Editing a nanobody against an NlpC/P60 family protein

The target is an NlpC/P60 family protein from an unclassified Roseivivax, possibly just one domain of it: MQWSDEWIGLRYAEGARGPHAFDCLGLFIALQKARHGREIPDPACSIQQAVRRRVVAGMKASGDWLPVDRPEAGDALLFRVGRHAVHVGYCLGPRLMLHTEREGPGSVIEDFTFEPWRARLNGVFRFNA

The starting binder is a nanobody, numbered sequentially along its chain: QVQLVESGGGSVQAGGSLRLSCAASGVISSIRPMGWFRQAPGKQREFVAAIMWRSGLTYYADSVKGRFTITRDNAKNTMYLQMDSLKPEDTAVYYCNAEARKSYYEGYDYWGQGTQVTVSS

Folding the sequences together gives this model.
Amino acid sequence: MQWSDEWIGLRYAEGARGPHAFDCLGLFIALQKARHGREIPDPACSIQQAVRRRVVAGMKASGDWLPVDRPEAGDALLFRVGRHAVHVGYCLGPRLMLHTEREGPGSVIEDFTFEPWRARLNGVFRFNA
Amino acid sequence: QVQLVESGGGSVQAGGSLRLSCAASGVISSIRPMGWFRQAPGKQREFVAAIMWRSGLTYYADSVKGRFTITRDNAKNTMYLQMDSLKPEDTAVYYCNAEARKSYYEGYDYWGQGTQVTVSS
Repeated sequence: MQWSDEWIGLRYAEGARGPHAFDCLGLFIALQKARHGREIPDPACSIQQAVRRRVVAGMKASGDWLPVDRPEAGDALLFRVGRHAVHVGYCLGPRLMLHTEREGPGSVIEDFTFEPWRARLNGVFRFNA
Repeated sequence: QVQLVESGGGSVQAGGSLRLSCAASGVISSIRPMGWFRQAPGKQREFVAAIMWRSGLTYYADSVKGRFTITRDNAKNTMYLQMDSLKPEDTAVYYCNAEARKSYYEGYDYWGQGTQVTVSS
């Protein structure tokens, strides 16, 4: 049994922070807390794309999350969907992520080196406290 | 299929404590979050607390933070809710809940029968 098994198949809801439903950011935050004991500041706001942009900006500005070239387990995978939408995944290794999205079937493991995620990838960040 | 059986409810005076138990049986390897909801007469069912079964990550409604503690015993497939500093507004039927995987992408909610908690002043 892999630790990730309990995190697969969880329902999607915009703005949800768990445990019964998550959006992409909510799942990422929960995984960082559960796996690493990390707390990611999460502003209260109803407009979730604005929240996602603010959280990503805060992670970069903190100096705790540094850009890296090669993905490793625990990294933040940042995606741009279309012109403006931000999406985030929890890296499981060089090819796999655990994430959830509005149009998807709930939380899943996907290969982010394949389309459409390959083209959407906009950065890889690693915690370096 | 998953079956959930609650126990431990009862009557206490305000300021008292109770410990609820929820024993799970069936296909328990498919369980994701487990937790507690409650429903007072004339009100909607509300979230109380939950735990991610393997990681142990816990969640609490603001109204119970600092007073209630959710735990699990993996060996017994049992979840507990320790309720301290009870208030009359905690009076409700408490339900155990589990989400279990239906398919790779979907889950089912399972509910226990409920156990009454009554807090008198």

All structures and binding effects here are computed predictions, not laboratory measurements.

The first trial is Y104L, in the binder's CDR3. Is it worth making?

Prediction: Not for binding; little change is expected. Tyrosine rests against target I8, whereas the smaller leucine meets target V108, which the neighboring binder Y105 stops touching. One hydrophobic contact seems to stand in for another. The starting design remains the running best.

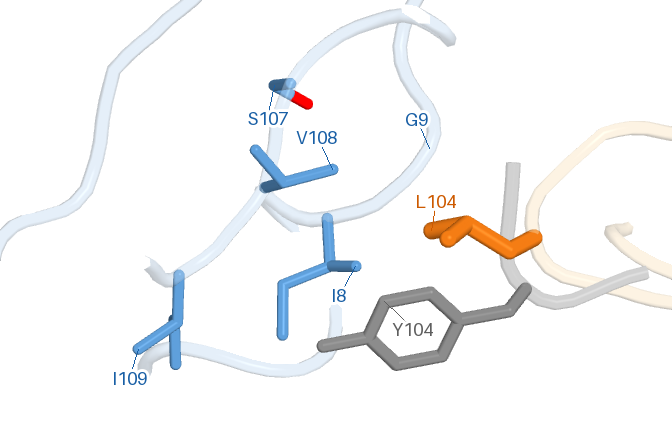
Y104L near target I8, G9 and V108, with the old side chain in gray, the new one in orange and target residues in blue. Throughout, dashed lines are the polar contacts of just the one model drawn; only those that persist from model to model count as bonds in the text.

Is binding to the target worse or better with M52H, in CDR2?

Prediction: Worse. Methionine lies against E6 and W7 in a target helix, and with histidine the binder cannot be placed reliably. A rigid, polar ring may be a poor substitute for a flexible, nonpolar chain beside the tryptophan. M52 stays.

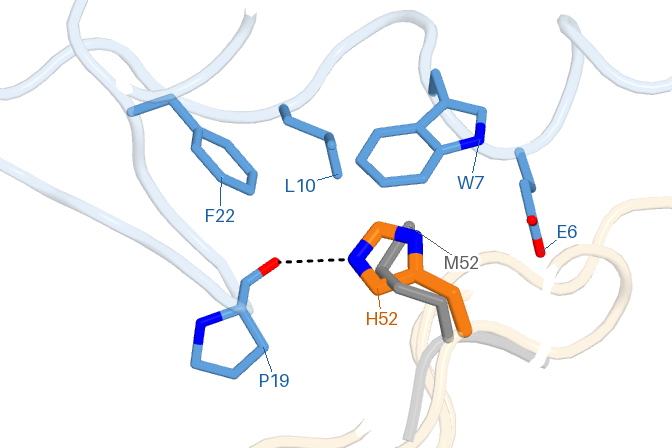
M52H with target E6, W7, L10, P19 and F22.

Is the M52I variant affinity-enhancing, affinity-reducing or neutral?

Prediction: Affinity-reducing. Isoleucine keeps the position hydrophobic, yet again no dependable binding arrangement emerges. Since it branches close to the backbone, the inference is that this spot by target E6 and W7 needs methionine's slender shape as well as its greasiness. The edit is dropped.

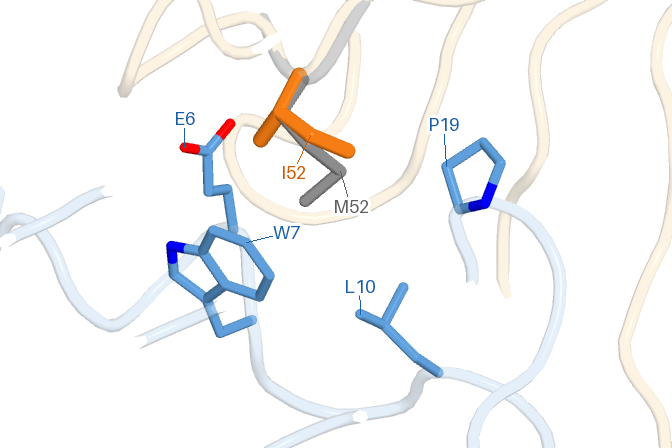
M52I laid onto the earlier design's pose, with target E6, W7, L10 and P19.

May I ask whether Y59T+Y105R is bad news for binding?

Prediction: Yes, binding is expected to weaken. Binder Y59, in CDR2, covers target G18 and P19, while binder Y105, in CDR3, touches target P105 and V108. Aromatic rings often sit well against proline, and this pair removes both rings, leaving the binder's position uncertain. Either edit could be responsible, and neither is kept.

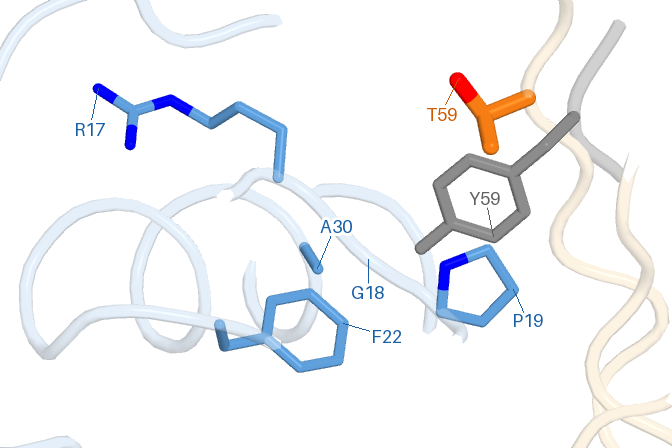
Y59T with target R17, G18, P19, F22 and A30.

Is S55I+Y108E worth making in the binder?

Prediction: Probably, yes; a gain in binding is predicted. In CDR2, S55 hydrogen-bonds to target E6 through its backbone and side chain, whereas isoleucine gives up those bonds and nestles against E6 and W7. Binder M52 picks up target L10, P19 and F22, while binder R32 loses its close fit against E6 and L10, and framework F37 leaves target H20. Binder position 108, in CDR3, has no lasting contact as tyrosine or glutamate.

Better hydrophobic packing around CDR2 is a plausible explanation, though the edits came together and cannot be credited separately. Both enter the running best.

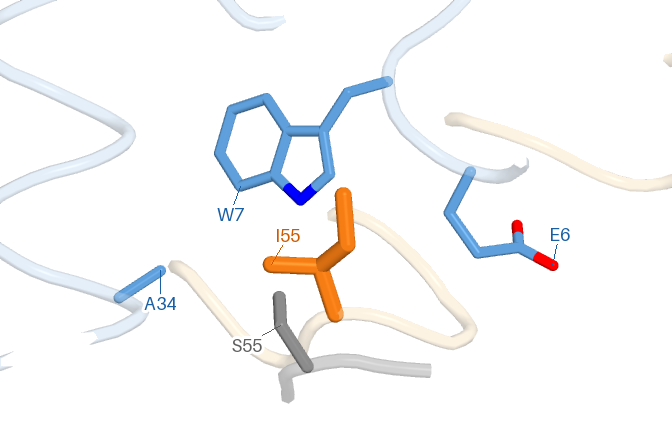
S55I with target E6, W7 and A34.

Does L57Y, in CDR2, make binding worse or better?

Prediction: Much worse. Leucine sits against A30, K33 and A34 on a target helix, where the small alanines offer a nonpolar surface. With tyrosine, the modelled complex becomes unreliable, perhaps because the larger ring and its hydroxyl cannot fit that surface. L57 is retained.

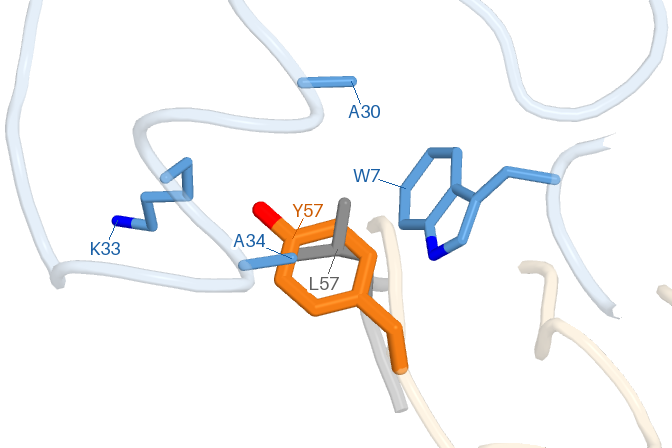
L57Y with target W7, A30, K33 and A34.

How should P33G, in CDR1, be classified: affinity-enhancing, affinity-reducing or neutral?

Prediction: Affinity-reducing. The binder's proline touches P19 and H20 in a target loop. Glycine makes no sustained contact, and binder M52 also loses target L10. Removing the side chain probably leaves a gap beside P19 and may loosen the binder's loop. The running best is unchanged.

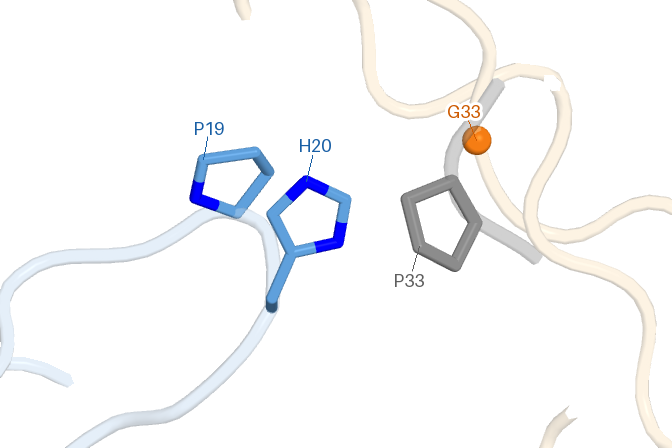
P33G with target P19 and H20.

Would L57K be bad news for the binder?

Prediction: Yes, a large loss of binding is expected. The variant has no trustworthy placement on the target. Lysine would bring a positive charge to leucine's spot on target A30 and A34, next to the already positive K33. Together with the tyrosine result, this suggests a need for a compact, nonpolar side chain. Leucine stays.

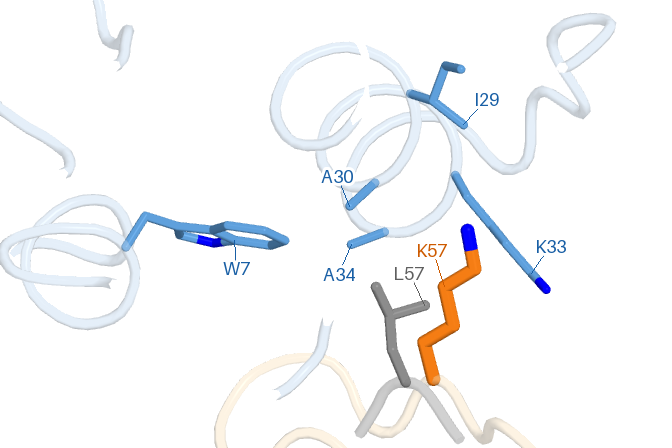
L57K laid onto the earlier design's pose, with target W7, I29, A30, K33 and A34.

Is Y104L worth making now that the running best carries S55I+Y108E?

Prediction: Probably, yes; binding is predicted to improve. This time leucine stays against target I8, just as tyrosine does. Two aliphatic side chains are a reasonable match, but the unchanged contact does not explain the gain. The same edit is about neutral in the starting design, so its value appears to depend on the rest of the binder. Y104L is carried forward.

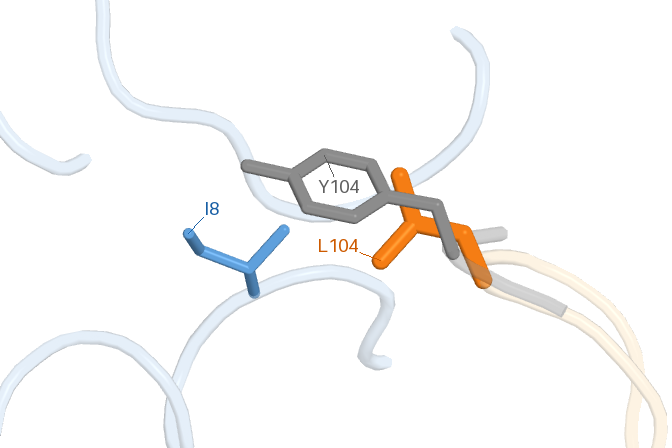
Y104L with target I8.

Is binding worse or better with I55V?

Prediction: Much worse. Binder I55 leans on target E6 and W7, and with valine no convincing complex is found. Valine is just as branched and only one carbon shorter, so isoleucine's extra reach may matter for filling the space against the helix. I55 remains.

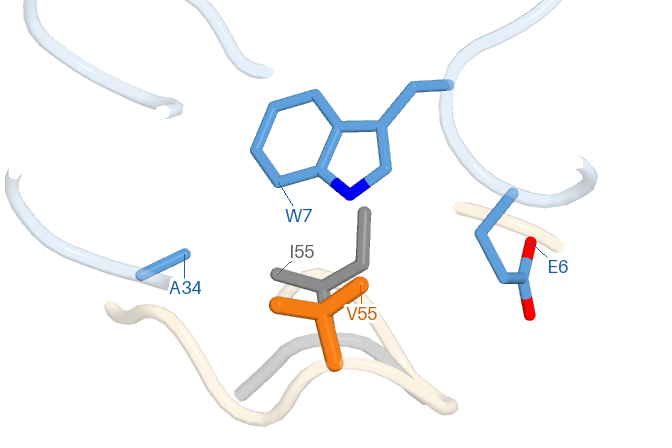
I55V with target E6, W7 and A34.

Is Y59W affinity-enhancing, affinity-reducing or neutral?

Prediction: About neutral. Tryptophan keeps tyrosine's contacts with target G18 and P19, reaches F22 and hydrogen-bonds to the backbone of R17. Binder R32 also regains target L10. These additions bring no clear predicted benefit, which suggests that tyrosine's ring already supplies what this loop needs. The running best keeps Y59.

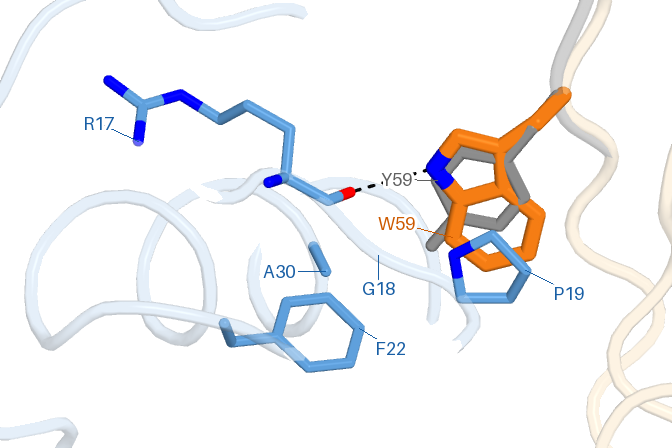
Y59W with target R17, G18, P19, F22 and A30.

May I ask whether P33T is bad news for binding?

Prediction: No, it is good news, with stronger binding expected. Threonine holds on to target P19 but lets go of H20. Binder A50 loses target P19, and binder Y105 loses target V108, so the contacts do not account for the improvement. Unlike glycine, threonine still has a side chain to set against P19, and it may let the backbone settle in a way proline cannot. P33T joins the running best.

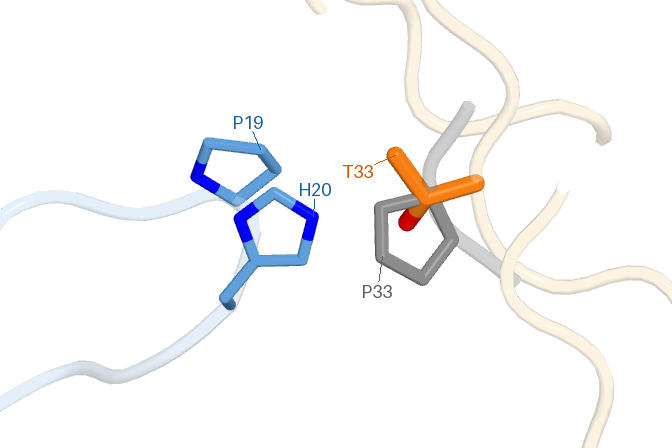
P33T with target P19 and H20.

Is Y59I+R101N worth making?

Prediction: Probably not; binding is predicted to fall sharply. In the running best, binder Y59 covers target G18 and P19, and R101, in CDR3, hydrogen-bonds to the backbone of target I8. The variant's placement is too uncertain to describe. Isoleucine lacks the flat ring and asparagine lacks arginine's reach, so either or both could contribute. Both edits are discarded.

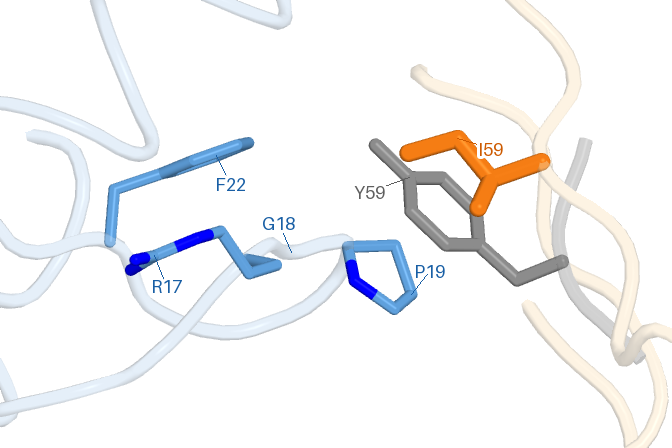
Y59I with target R17, G18, P19 and F22.

Is binding worse or better with I55A?

Prediction: Much worse. Alanine still touches target W7, but a backbone hydrogen bond replaces isoleucine's snug contact with E6. Binder M52 shifts from target L10 and F22 back to E6 and W7, and binder R54 trades its salt bridge with E6 for a backbone hydrogen bond.

This resembles the starting arrangement with serine. Along with the valine result, it suggests that isoleucine's bulk holds CDR2 in a more favorable position. I55 stays.

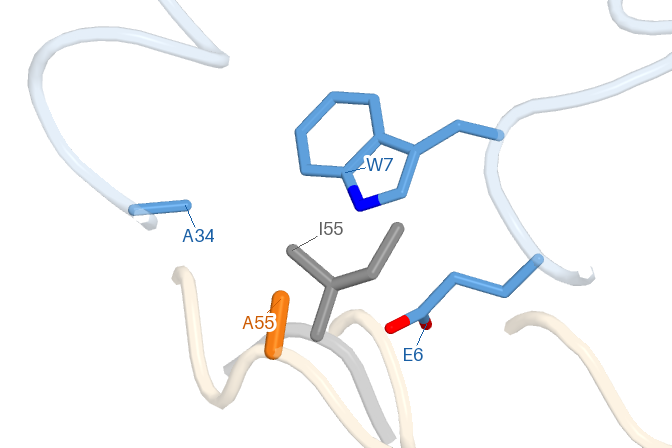
I55A with target E6, W7 and A34.

Would you classify Y59V+Y105T as affinity-enhancing, affinity-reducing or neutral?

Prediction: Strongly affinity-reducing. Binder Y59 rests on target G18 and P19, and binder Y105 now lies against target G9 and P105. With small, branched side chains in their place, the binder has no well-defined position. Broad rings plausibly suit these glycine and proline surfaces, though the two losses cannot be separated. Both tyrosines are kept.

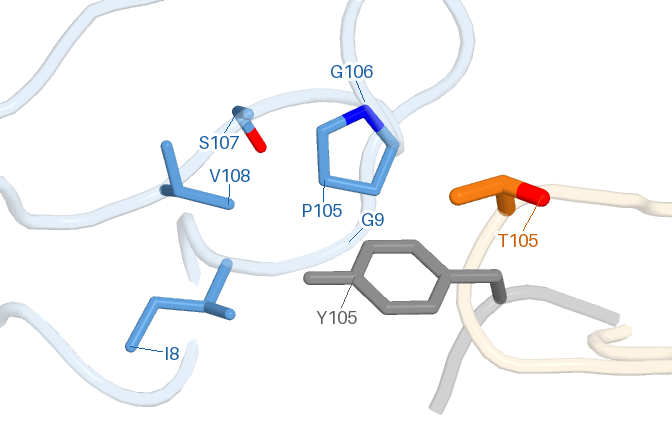
Y105T with target I8, G9, P105, G106, S107 and V108.

Is R32G, in CDR1, bad news for binding?

Prediction: Yes, a steep drop is expected. Arginine hydrogen-bonds to the backbone of target G9 and lies along L10, and glycine does neither. In CDR3, R101 loses its hydrogen bond to target I8 and ends up near the like-charged target R11, while L104 leaves I8 and Y105 leaves G9. Binder T33 and E99 pick up target H20, apparently too little to compensate. R32 seems to help hold CDR3 against this target loop, and it stays.

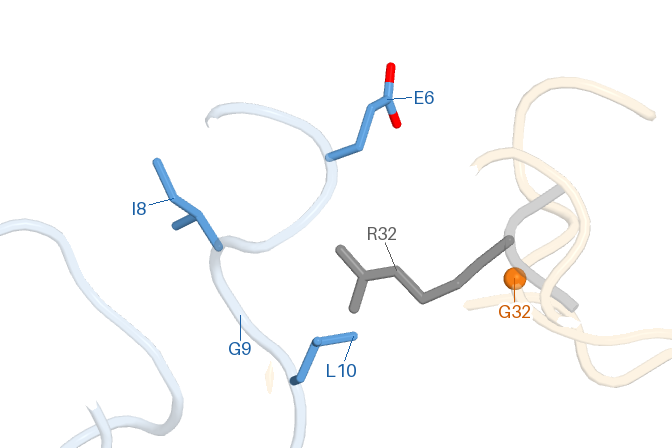
R32G with target E6, I8, G9 and L10.

The best design overall carries P33T+S55I+Y104L+Y108E. It is predicted to bind far better than the starting design, with moderate confidence in its modelled interface: QVQLVESGGGSVQAGGSLRLSCAASGVISSIRTMGWFRQAPGKQREFVAAIMWRIGLTYYADSVKGRFTITRDNAKNTMYLQMDSLKPEDTAVYYCNAEARKSLYEGEDYWGQGTQVTVSS

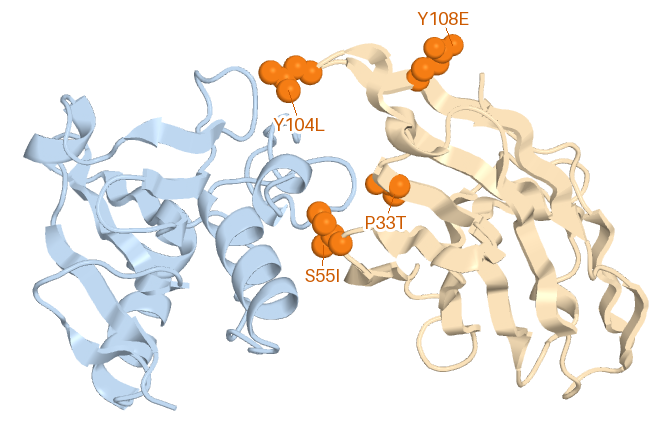
The whole final complex, with the target in pale blue, the binder in pale orange and side chains that differ from the start as orange spheres.

What does this target want from a binder?

The predictions favor closely fitted nonpolar side chains in CDR2: flexible methionine at 52 against target L10, P19 and F22, isoleucine at 55 against E6 and W7, and leucine at 57 against A30, K33 and A34. Beside them, binder R54 forms a salt bridge with target E6, though it is never varied. At binder 59, tyrosine and tryptophan serve about equally over target G18 and P19.

Along the target loop from I8 to L10, the favored design uses the long arginines at binder 32 and 101 to reach the backbone, leucine at 104 to meet I8, and tyrosine at 105 to cover target G9 and P105. Threonine is preferred at binder 33, next to target P19. Binder E108 makes no steady contact, and its own contribution is unknown.

The predictions argue against glycine at binder 32 or 33, histidine or isoleucine at 52, a smaller side chain at 55, and tyrosine or lysine at 57. They also disfavor giving up the ring at 59 together with R101 or Y105, although those changes are seen only in pairs. Fit appears to count for more than added contacts, and an edit that is neutral in one design can be worth trying again in another.